The binder covers a mostly helical surface of a MerR family transcriptional regulator from Hyphomicrobiales. A tyrosine and a valine offer nonpolar surface among serine, threonine and charged side chains, and a short loop leaves backbone groups open to hydrogen bonding.

The target sequence is: MLTIGELAKATGTNVSTIRYWEQTGLLAPSGRSEGNQRRYTEDEQDRLAFIRHARDLGLSVDAIRDLIDLSHRPDMPDTEADRIASEQLAEIREKIDRLKKLENELVQMSTRRVPLDGNKSRVIQALARFERPSTETE

The starting design, a 73-residue minibinder, is: GVEGLEKLEYANDAQAEELIRAAAELFDQGELERAHKVAQRLVDVMGRQPFMPTELFDRAAELLDNVQTRMAQ

The two are predicted to dock like this:
């Protein structure tokens, strides 16, 4: 079992951020030592690593909660599970499409000479136009 | 500014930086309840946003943790 400091080191996540994830209910310690310090198993380490990676990929907290629920509630009613899976799949496909467009821009830049006009490089324009639509969490 | 904080649904990077500074200033002045209100709302909004820079989010979470720790003393 890990202390919160060991968990932070193992996952590259600040202790303050781990405490925030606990405050939101996305993470919970497995138990406490005799000295009343929070203790974490490999299950909590895996969950924190998932949260960290999903956030790095641009997923919202609500999307992460839905995905965790899918993996930890196999007895969830089929209609609810189907809804969550469909919504998350659509969201992920949209992000993949956006990343494919960025990949294509980078490939084109690496295979041709395109003059930069200061602050309006094609990569900067693509990133600046990458929207965060309010409907991504549906 | 902290106006409209309770209705904040989205913070771009510049707004997040400004609110972090505002909450840190309140914290340094000993205005703990006001600092907490700003930091808590900001971290909650930033946590729900896709594509929020990890470094910026971690700074806000650290500030919130510091405020909460001082208030518990």
């Amino acid at each position: 079992m890990l202390t919160i400091g060991e968990l932070a080191k193992a996952t590259g996540t600040n202790v303050s951020t781990i405490r925030y994830w606990e405050q939101t209910g996305l993470l919970a310690p497995s138990g406490r030592s005799e000295g009343n310090q929070r203790r974490y198993t490999e299950d909590e380490q895996d969950r924190l690593a998932f949260i960290r990676h999903a956030r790095d990929l641009g997923l919202s907290v609500d999307a992460i909660r839905d995905l965790i629920d899918l993996s930890h509630r196999p007895d969830m009613p089929d209609t609810e599970a189907d809804r969550i899976a469909s919504e998350q799949l659509a969201e992920i496909r949209e992000k993949i499409d956006r990343l494919k467009k960025l990949e294509n821009e980078l490939v084109q830049m690496s295979t041709r000479r395109v003059p930069l006009d200061g602050n309006k490089s094609r990569v900067i324009q693509a990133l600046a136009r990458f929207e965060r639509p309010s409907t991504e969490t549906e | 500014g902290v106006e409209g904080l309770e209705k904040l649904e989205y913070a771009n990077d510049a707004q997040a930086e400004e609110l972090i500074r505002a909450a840190a200033e309140l914290f340094d002045q000993g205005e703990l309840e006001r600092a907490h209100k700003v930091a808590q709302r900001l971290v909650d909004v930033m946590g729900r946003q896709p594509f929020m820079p990890t470094e910026l989010f971690d700074r806000a979470a650290e500030l919130l943790d510091n405020v909460q720790t001082r208030m518990a003393q």

The binder meets this surface with its second and third helices and the loop between them. Every structure and outcome here is computed, and none is measured. Each step makes substitutions in the running best, initially the starting design.

## Step 1: Thr54His and Leu64Ala

The Thr54His and Leu64Ala variant is predicted to bind the target worse. In the binder's third helix, Thr54 hydrogen-bonds to target Asp56, while Leu64 only grazes target Tyr20 and Gln23. The variant has no reliable placement on the target, and either substitution could be responsible. Neither is kept.

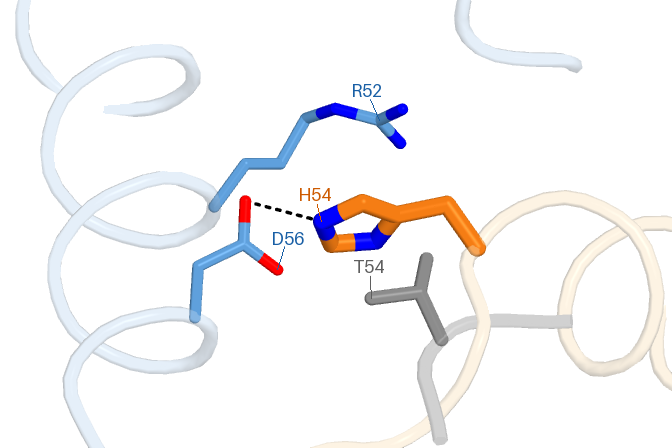
Thr54His beside target Arg52 and Asp56, with the old side chain gray, the new one orange and target residues blue. Only one of the repeated predictions is pictured each time, with dashes for its possible hydrogen bonds; only those that persist from model to model count as bonds in the text.

## Step 2: Phe57Ala

Per the model, binding after Phe57Ala moves sharply downward relative to the running best. From the third helix, binder Phe57 rests against target Thr17, Tyr20 and Trp21. The variant cannot be placed with confidence, but alanine is probably too short to fill that space. Phe57 stays.

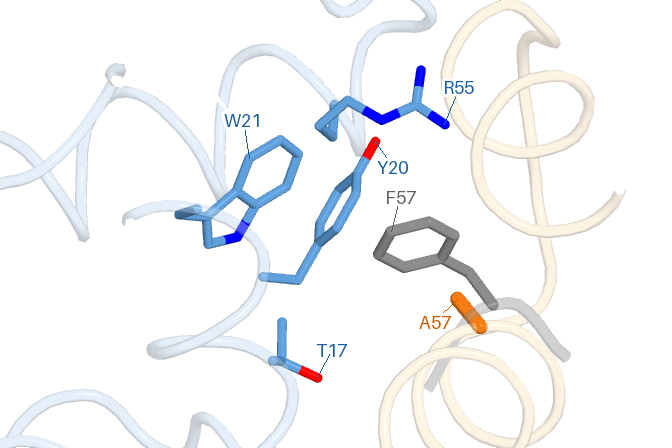
Phe57Ala with target Thr17, Tyr20, Trp21 and Arg55.

## Step 3: Phe57Tyr

Introduced into the running best, Phe57Tyr produces a loss in predicted binding and is dropped. Tyrosine keeps the ring but adds a hydroxyl, which needs room and a polar partner. This version of the interface may not provide them, though the modelled complex is too uncertain to tell.

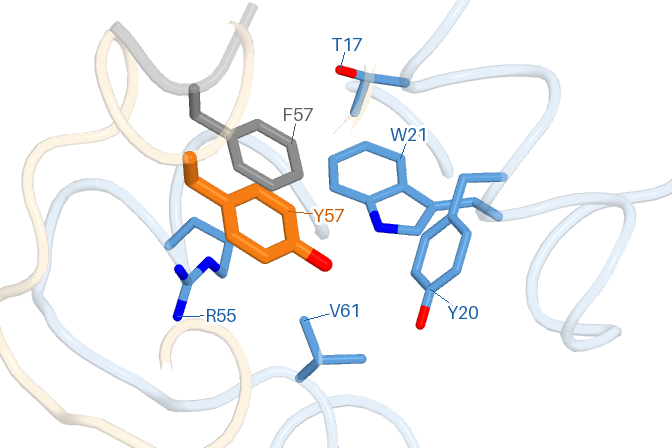
Phe57Tyr among target Thr17, Tyr20, Trp21, Arg55 and Val61.

## Step 4: Ala61Ile

Against the target, Ala61Ile makes for a far better predicted binder. Binder Ala61, in the third helix, hardly reaches target Ser16 and Thr17, whereas isoleucine packs against Ser16 and Tyr20. The larger nonpolar side chain probably fills a gap beside the tyrosine ring.

Binder Phe57 also trades target Trp21 for Val61, and binder Gln40 and Asp44 lose their hydrogen bonds to target Gln23 and Tyr20. The new packing apparently outweighs those losses. This variant becomes the running best.

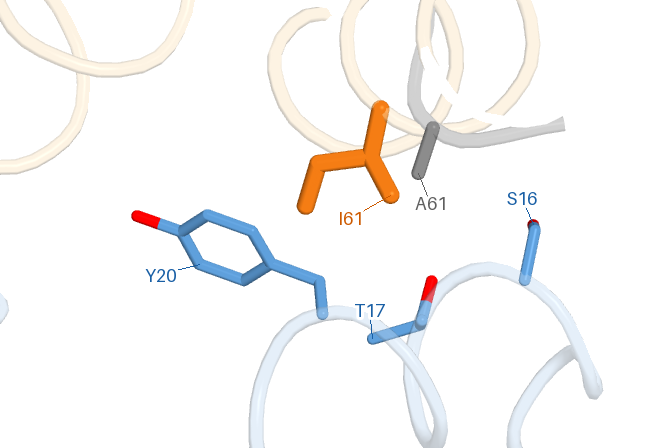
Ala61Ile with target Ser16, Thr17 and Tyr20.

## Step 5: Phe57Tyr and Asp65Gln

The Phe57Tyr and Asp65Gln variant is expected to bind far worse and is set aside. Binder Phe57 now lies against target Tyr20, Arg55 and Val61. Further along the helix, Asp65 touches target Ser16 and forms a salt bridge with target Arg19. Neutral glutamine cannot preserve that charge pairing, a plausible cost, but there is no dependable structure to check.

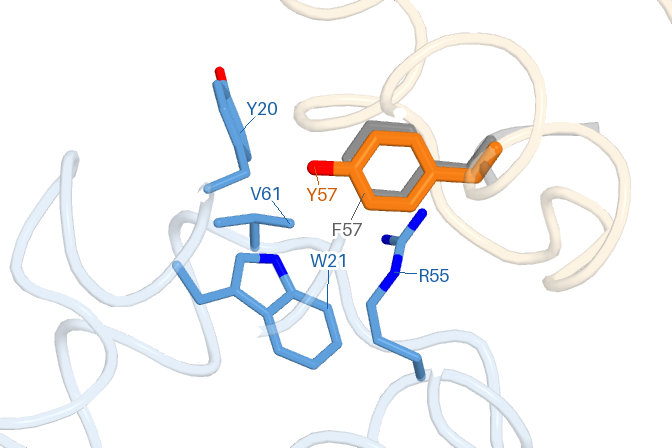
Phe57Tyr with target Tyr20, Trp21, Arg55 and Val61.

## Step 6: Tyr10Phe and Ile61Ala

After Tyr10Phe and Ile61Ala, modelled binding falls far below the running best. Binder position 10, in a loop, makes no lasting target contact with either side chain. Alanine at 61 gives up the packing against target Ser16 and Tyr20, the binder shifts, and the contacts lost in step 4 return. That reversal points to Ile61Ala as the likely cause. Neither substitution is kept.

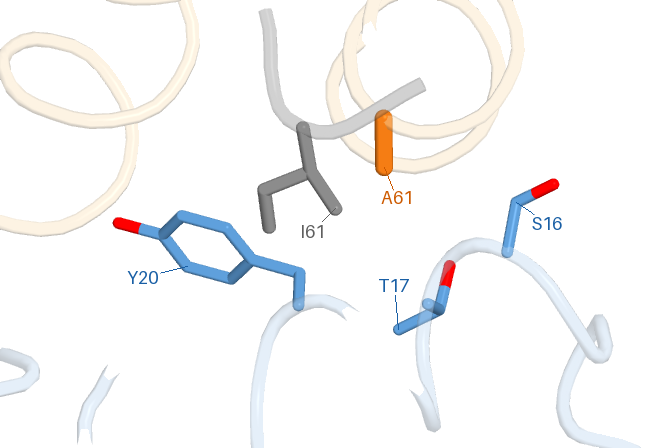
Ile61Ala beside target Ser16, Thr17 and Tyr20.

## Step 7: Gly47Ala

Introduced into the running best, Gly47Ala produces no net change in predicted binding. This second-helix position keeps its backbone hydrogen bond with target Val61, and the new methyl group touches that valine. The backbones of binder Met46 and Gln49 also gain hydrogen bonds to target Arg55. The added contacts bring no clear benefit, so Gly47 stays.

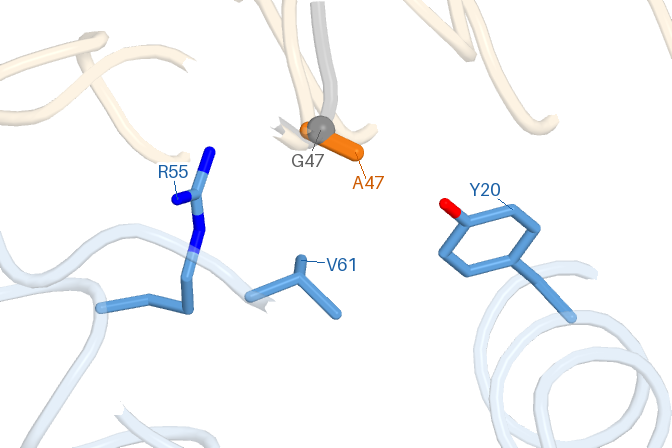
Gly47Ala with target Tyr20, Arg55 and Val61.

## Step 8: Tyr10Leu and Phe57Tyr

Tyr10Leu with Phe57Tyr makes for an essentially unchanged binder in the model, and the running best stands. Binder position 10 still has no steady partner. Tyr57 keeps the contacts with target Arg55 and Val61 and exchanges Tyr20 for Trp21. Tyrosine seems tolerated here, unlike in step 3, perhaps because binder Ile61 has altered its surroundings, though Tyr10Leu clouds the comparison.

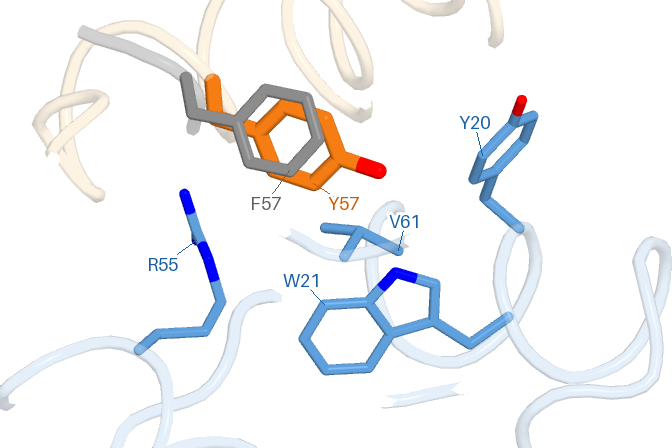
Phe57Tyr beside target Tyr20, Trp21, Arg55 and Val61.

## Step 9: Asp58Leu and Ile61Tyr

The Asp58Leu and Ile61Tyr variant is predicted to bind far worse and is discarded. Leucine cannot make the hydrogen bond from binder Asp58 to target Thr17, and tyrosine may be too bulky for isoleucine's place against target Ser16 and Tyr20. Both explanations are tentative, since no trustworthy complex emerges.

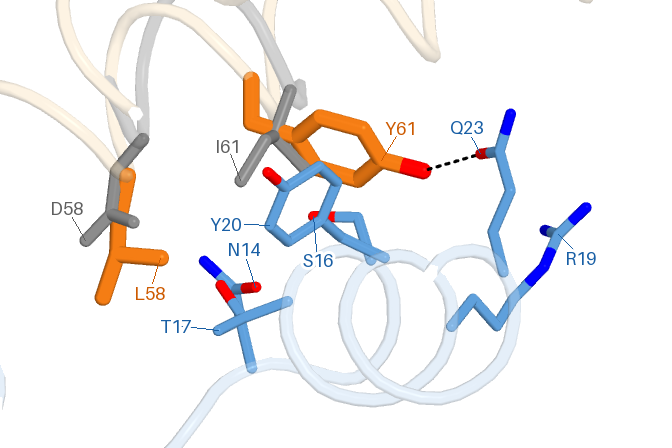
Asp58Leu and Ile61Tyr near target Ser16, Thr17, Arg19 and Tyr20.

## Step 10: Met46Glu and Met52Ala

Per the model, binding after Met46Glu and Met52Ala drops steeply, so both methionines stay. Neither binder Met46, in the second helix, nor Met52, in the following loop, holds a steady target contact in the running best, and the variant's placement is uncertain. Contacts do not explain the loss. The methionines may support the binder's own shape.

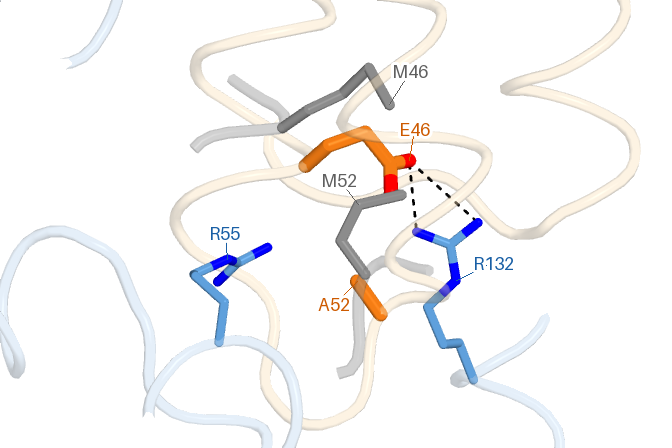
Met46Glu and Met52Ala with target Arg55 and Arg132.

## Step 11: Leu5Ile and Pro50Ser

Together, Leu5Ile and Pro50Ser produce a gain in predicted binding, and both carry forward. Each lies in a binder loop. Position 5 has no persistent target contact, and position 50 only brushes target Gly58 and Ser60, before and after. Replacing proline may relax the loop, but the contacts neither explain the gain nor assign it.

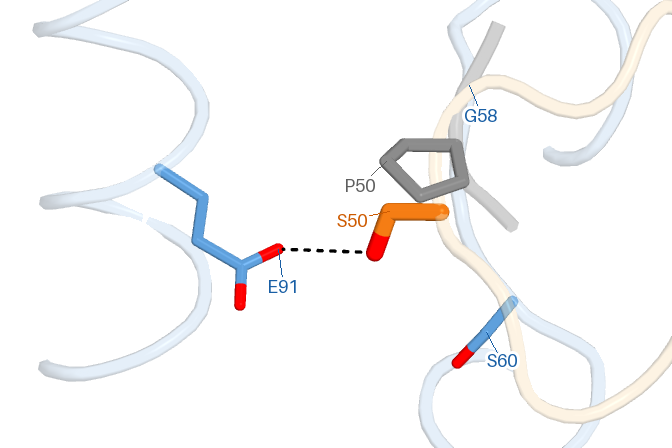
Pro50Ser near target Gly58, Ser60 and Glu91.

## Step 12: Asp13Pro

Asp13Pro makes for a binder of about the same predicted strength. Neither residue engages the target steadily from this first-helix position, which fits the outcome. Asp13 stays.

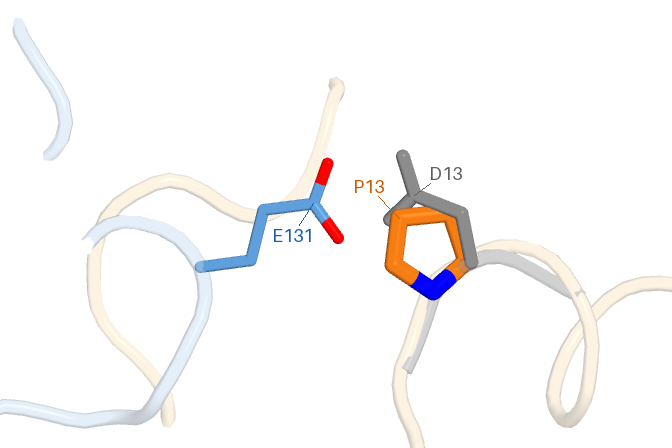
Asp13Pro with target Glu131, the old binder overlaid on the new pose.

## Step 13: Phe51Asp and Phe57Met

The Phe51Asp and Phe57Met variant is computed to bind better and becomes the running best. In the binder's loop, Phe51 lies against target Gly58 and Lys95. Aspartate keeps the backbone hydrogen bond with Gly58 and forms salt bridges with target Lys95 and Arg98, a natural match for this positive patch.

Binder Met57 retains the contact with target Val61 but gives up Tyr20 and Arg55. Elsewhere, binder Gly47 gains a backbone hydrogen bond with target Asp62, and binder Glu62 meets target Ser16. The salt bridges are an appealing explanation, but neither substitution is tested alone.

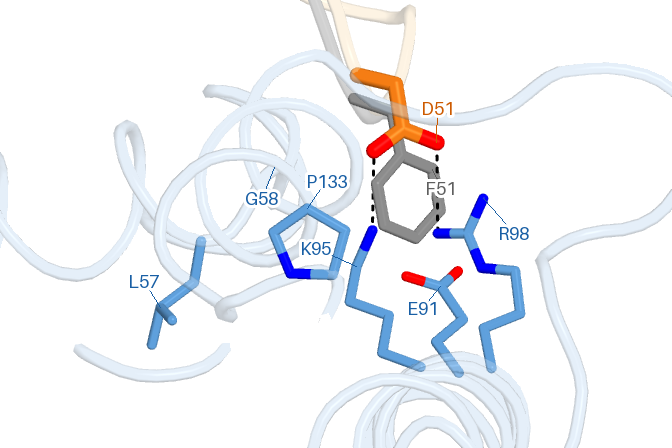
Phe51Asp with target Gly58, Glu91, Lys95 and Arg98.

## Step 14: Arg48Lys

Modelled binding after Arg48Lys moves neither up nor down to any clear degree. Both side chains are positive, and both only skim target Ser60 and Asp62 from the second helix. The binder keeps Arg48.

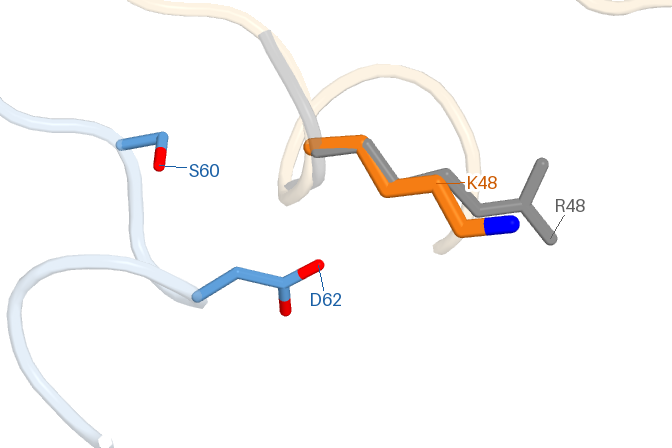
Arg48Lys beside target Ser60 and Asp62.

## Step 15: Ile61Ala

Introduced alone, Ile61Ala produces a large loss in predicted binding. Binder Ile61 spans target Ser16, Thr17 and Tyr20, while alanine reaches only Tyr20. Binder Met57 swaps target Val61 for Tyr20, and binder Asp58 loses a salt bridge with target Arg55. Isoleucine thus appears to help seat its neighbours as well as fill space, and it stays.

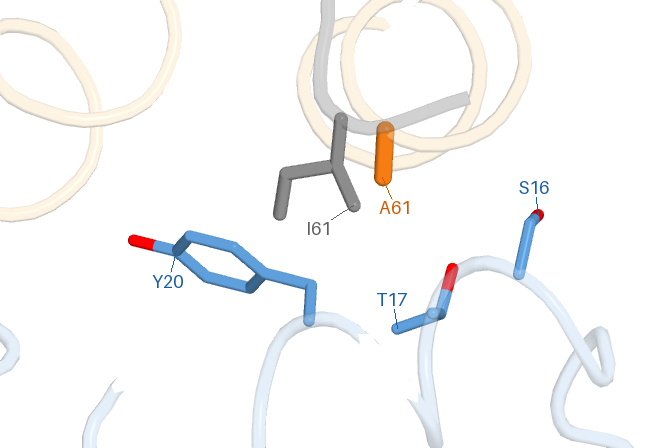
Ile61Ala with target Ser16, Thr17 and Tyr20.

## Step 16: Gly47Ala and Ser50Glu

Gly47Ala with Ser50Glu makes for a roughly unchanged binder in the prediction, and neither is kept. Binder Ala47 again touches target Val61. Glu50 reaches further than serine and forms a salt bridge with target Lys95, but it also approaches the negative target Glu91. Attraction and repulsion may cancel.

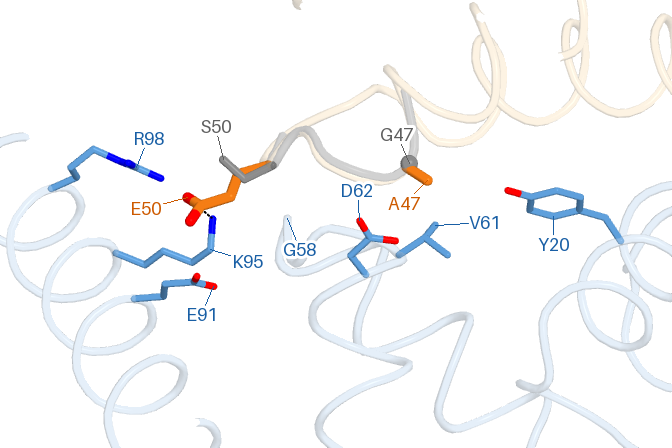
Gly47Ala and Ser50Glu with target Val61, Asp62, Glu91 and Lys95.

## Step 17: Glu62Ser and Gln68Phe

The Glu62Ser and Gln68Phe variant is predicted to bind far worse and is dropped. In the third helix, the shorter Ser62 nearly loses touch with target Ser16, and Phe68 cannot make glutamine's hydrogen bond to target Gln23. The binder also shifts on the target. Either substitution, or both, could account for the loss.

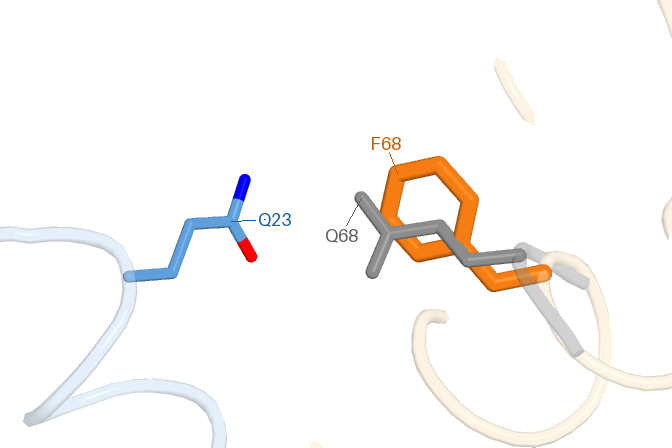
Gln68Phe beside target Gln23.

## What this target wants

The overall best design carries Leu5Ile, Pro50Ser, Phe51Asp, Phe57Met and Ala61Ile. It is predicted to bind far better than the start, with a confidently modelled interface.

Its sequence is: GVEGIEKLEYANDAQAEELIRAAAELFDQGELERAHKVAQRLVDVMGRQSDMPTELMDRAIELLDNVQTRMAQ

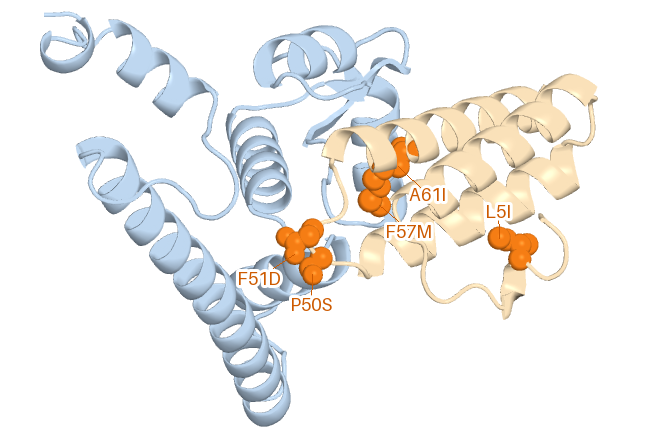
The final complex, with the target pale blue, the binder pale orange and side chains that differ from the start as orange spheres.

The predictions most clearly favor a medium-sized nonpolar side chain, isoleucine, at binder position 61, against target Ser16, Thr17 and Tyr20. Binder Val43 and Leu64 also pack around that tyrosine. Binder position 57 suits a sizeable hydrophobic residue such as phenylalanine or methionine, while tyrosine appears to depend on context.

Around this core, the favored design pairs acidic side chains with the target's positive ones: binder Asp51 with Lys95 and Arg98, binder Asp58 with Arg55, and binder Asp65 with Arg19. Binder Glu62 rests on target Ser16, and binder Gln68 hydrogen-bonds to target Gln23. These positions change only in paired substitutions, so their individual worth is less certain. The backbone at binder positions 47 and 51 holds target Val61, Asp62 and Gly58, with glycine or alanine acceptable at 47.

The predictions argue against alanine at binder position 57 or 61. More tentatively, they discourage a bulky ring at 61, removing the polar contacts of the third helix, and replacing Met46 and Met52 together.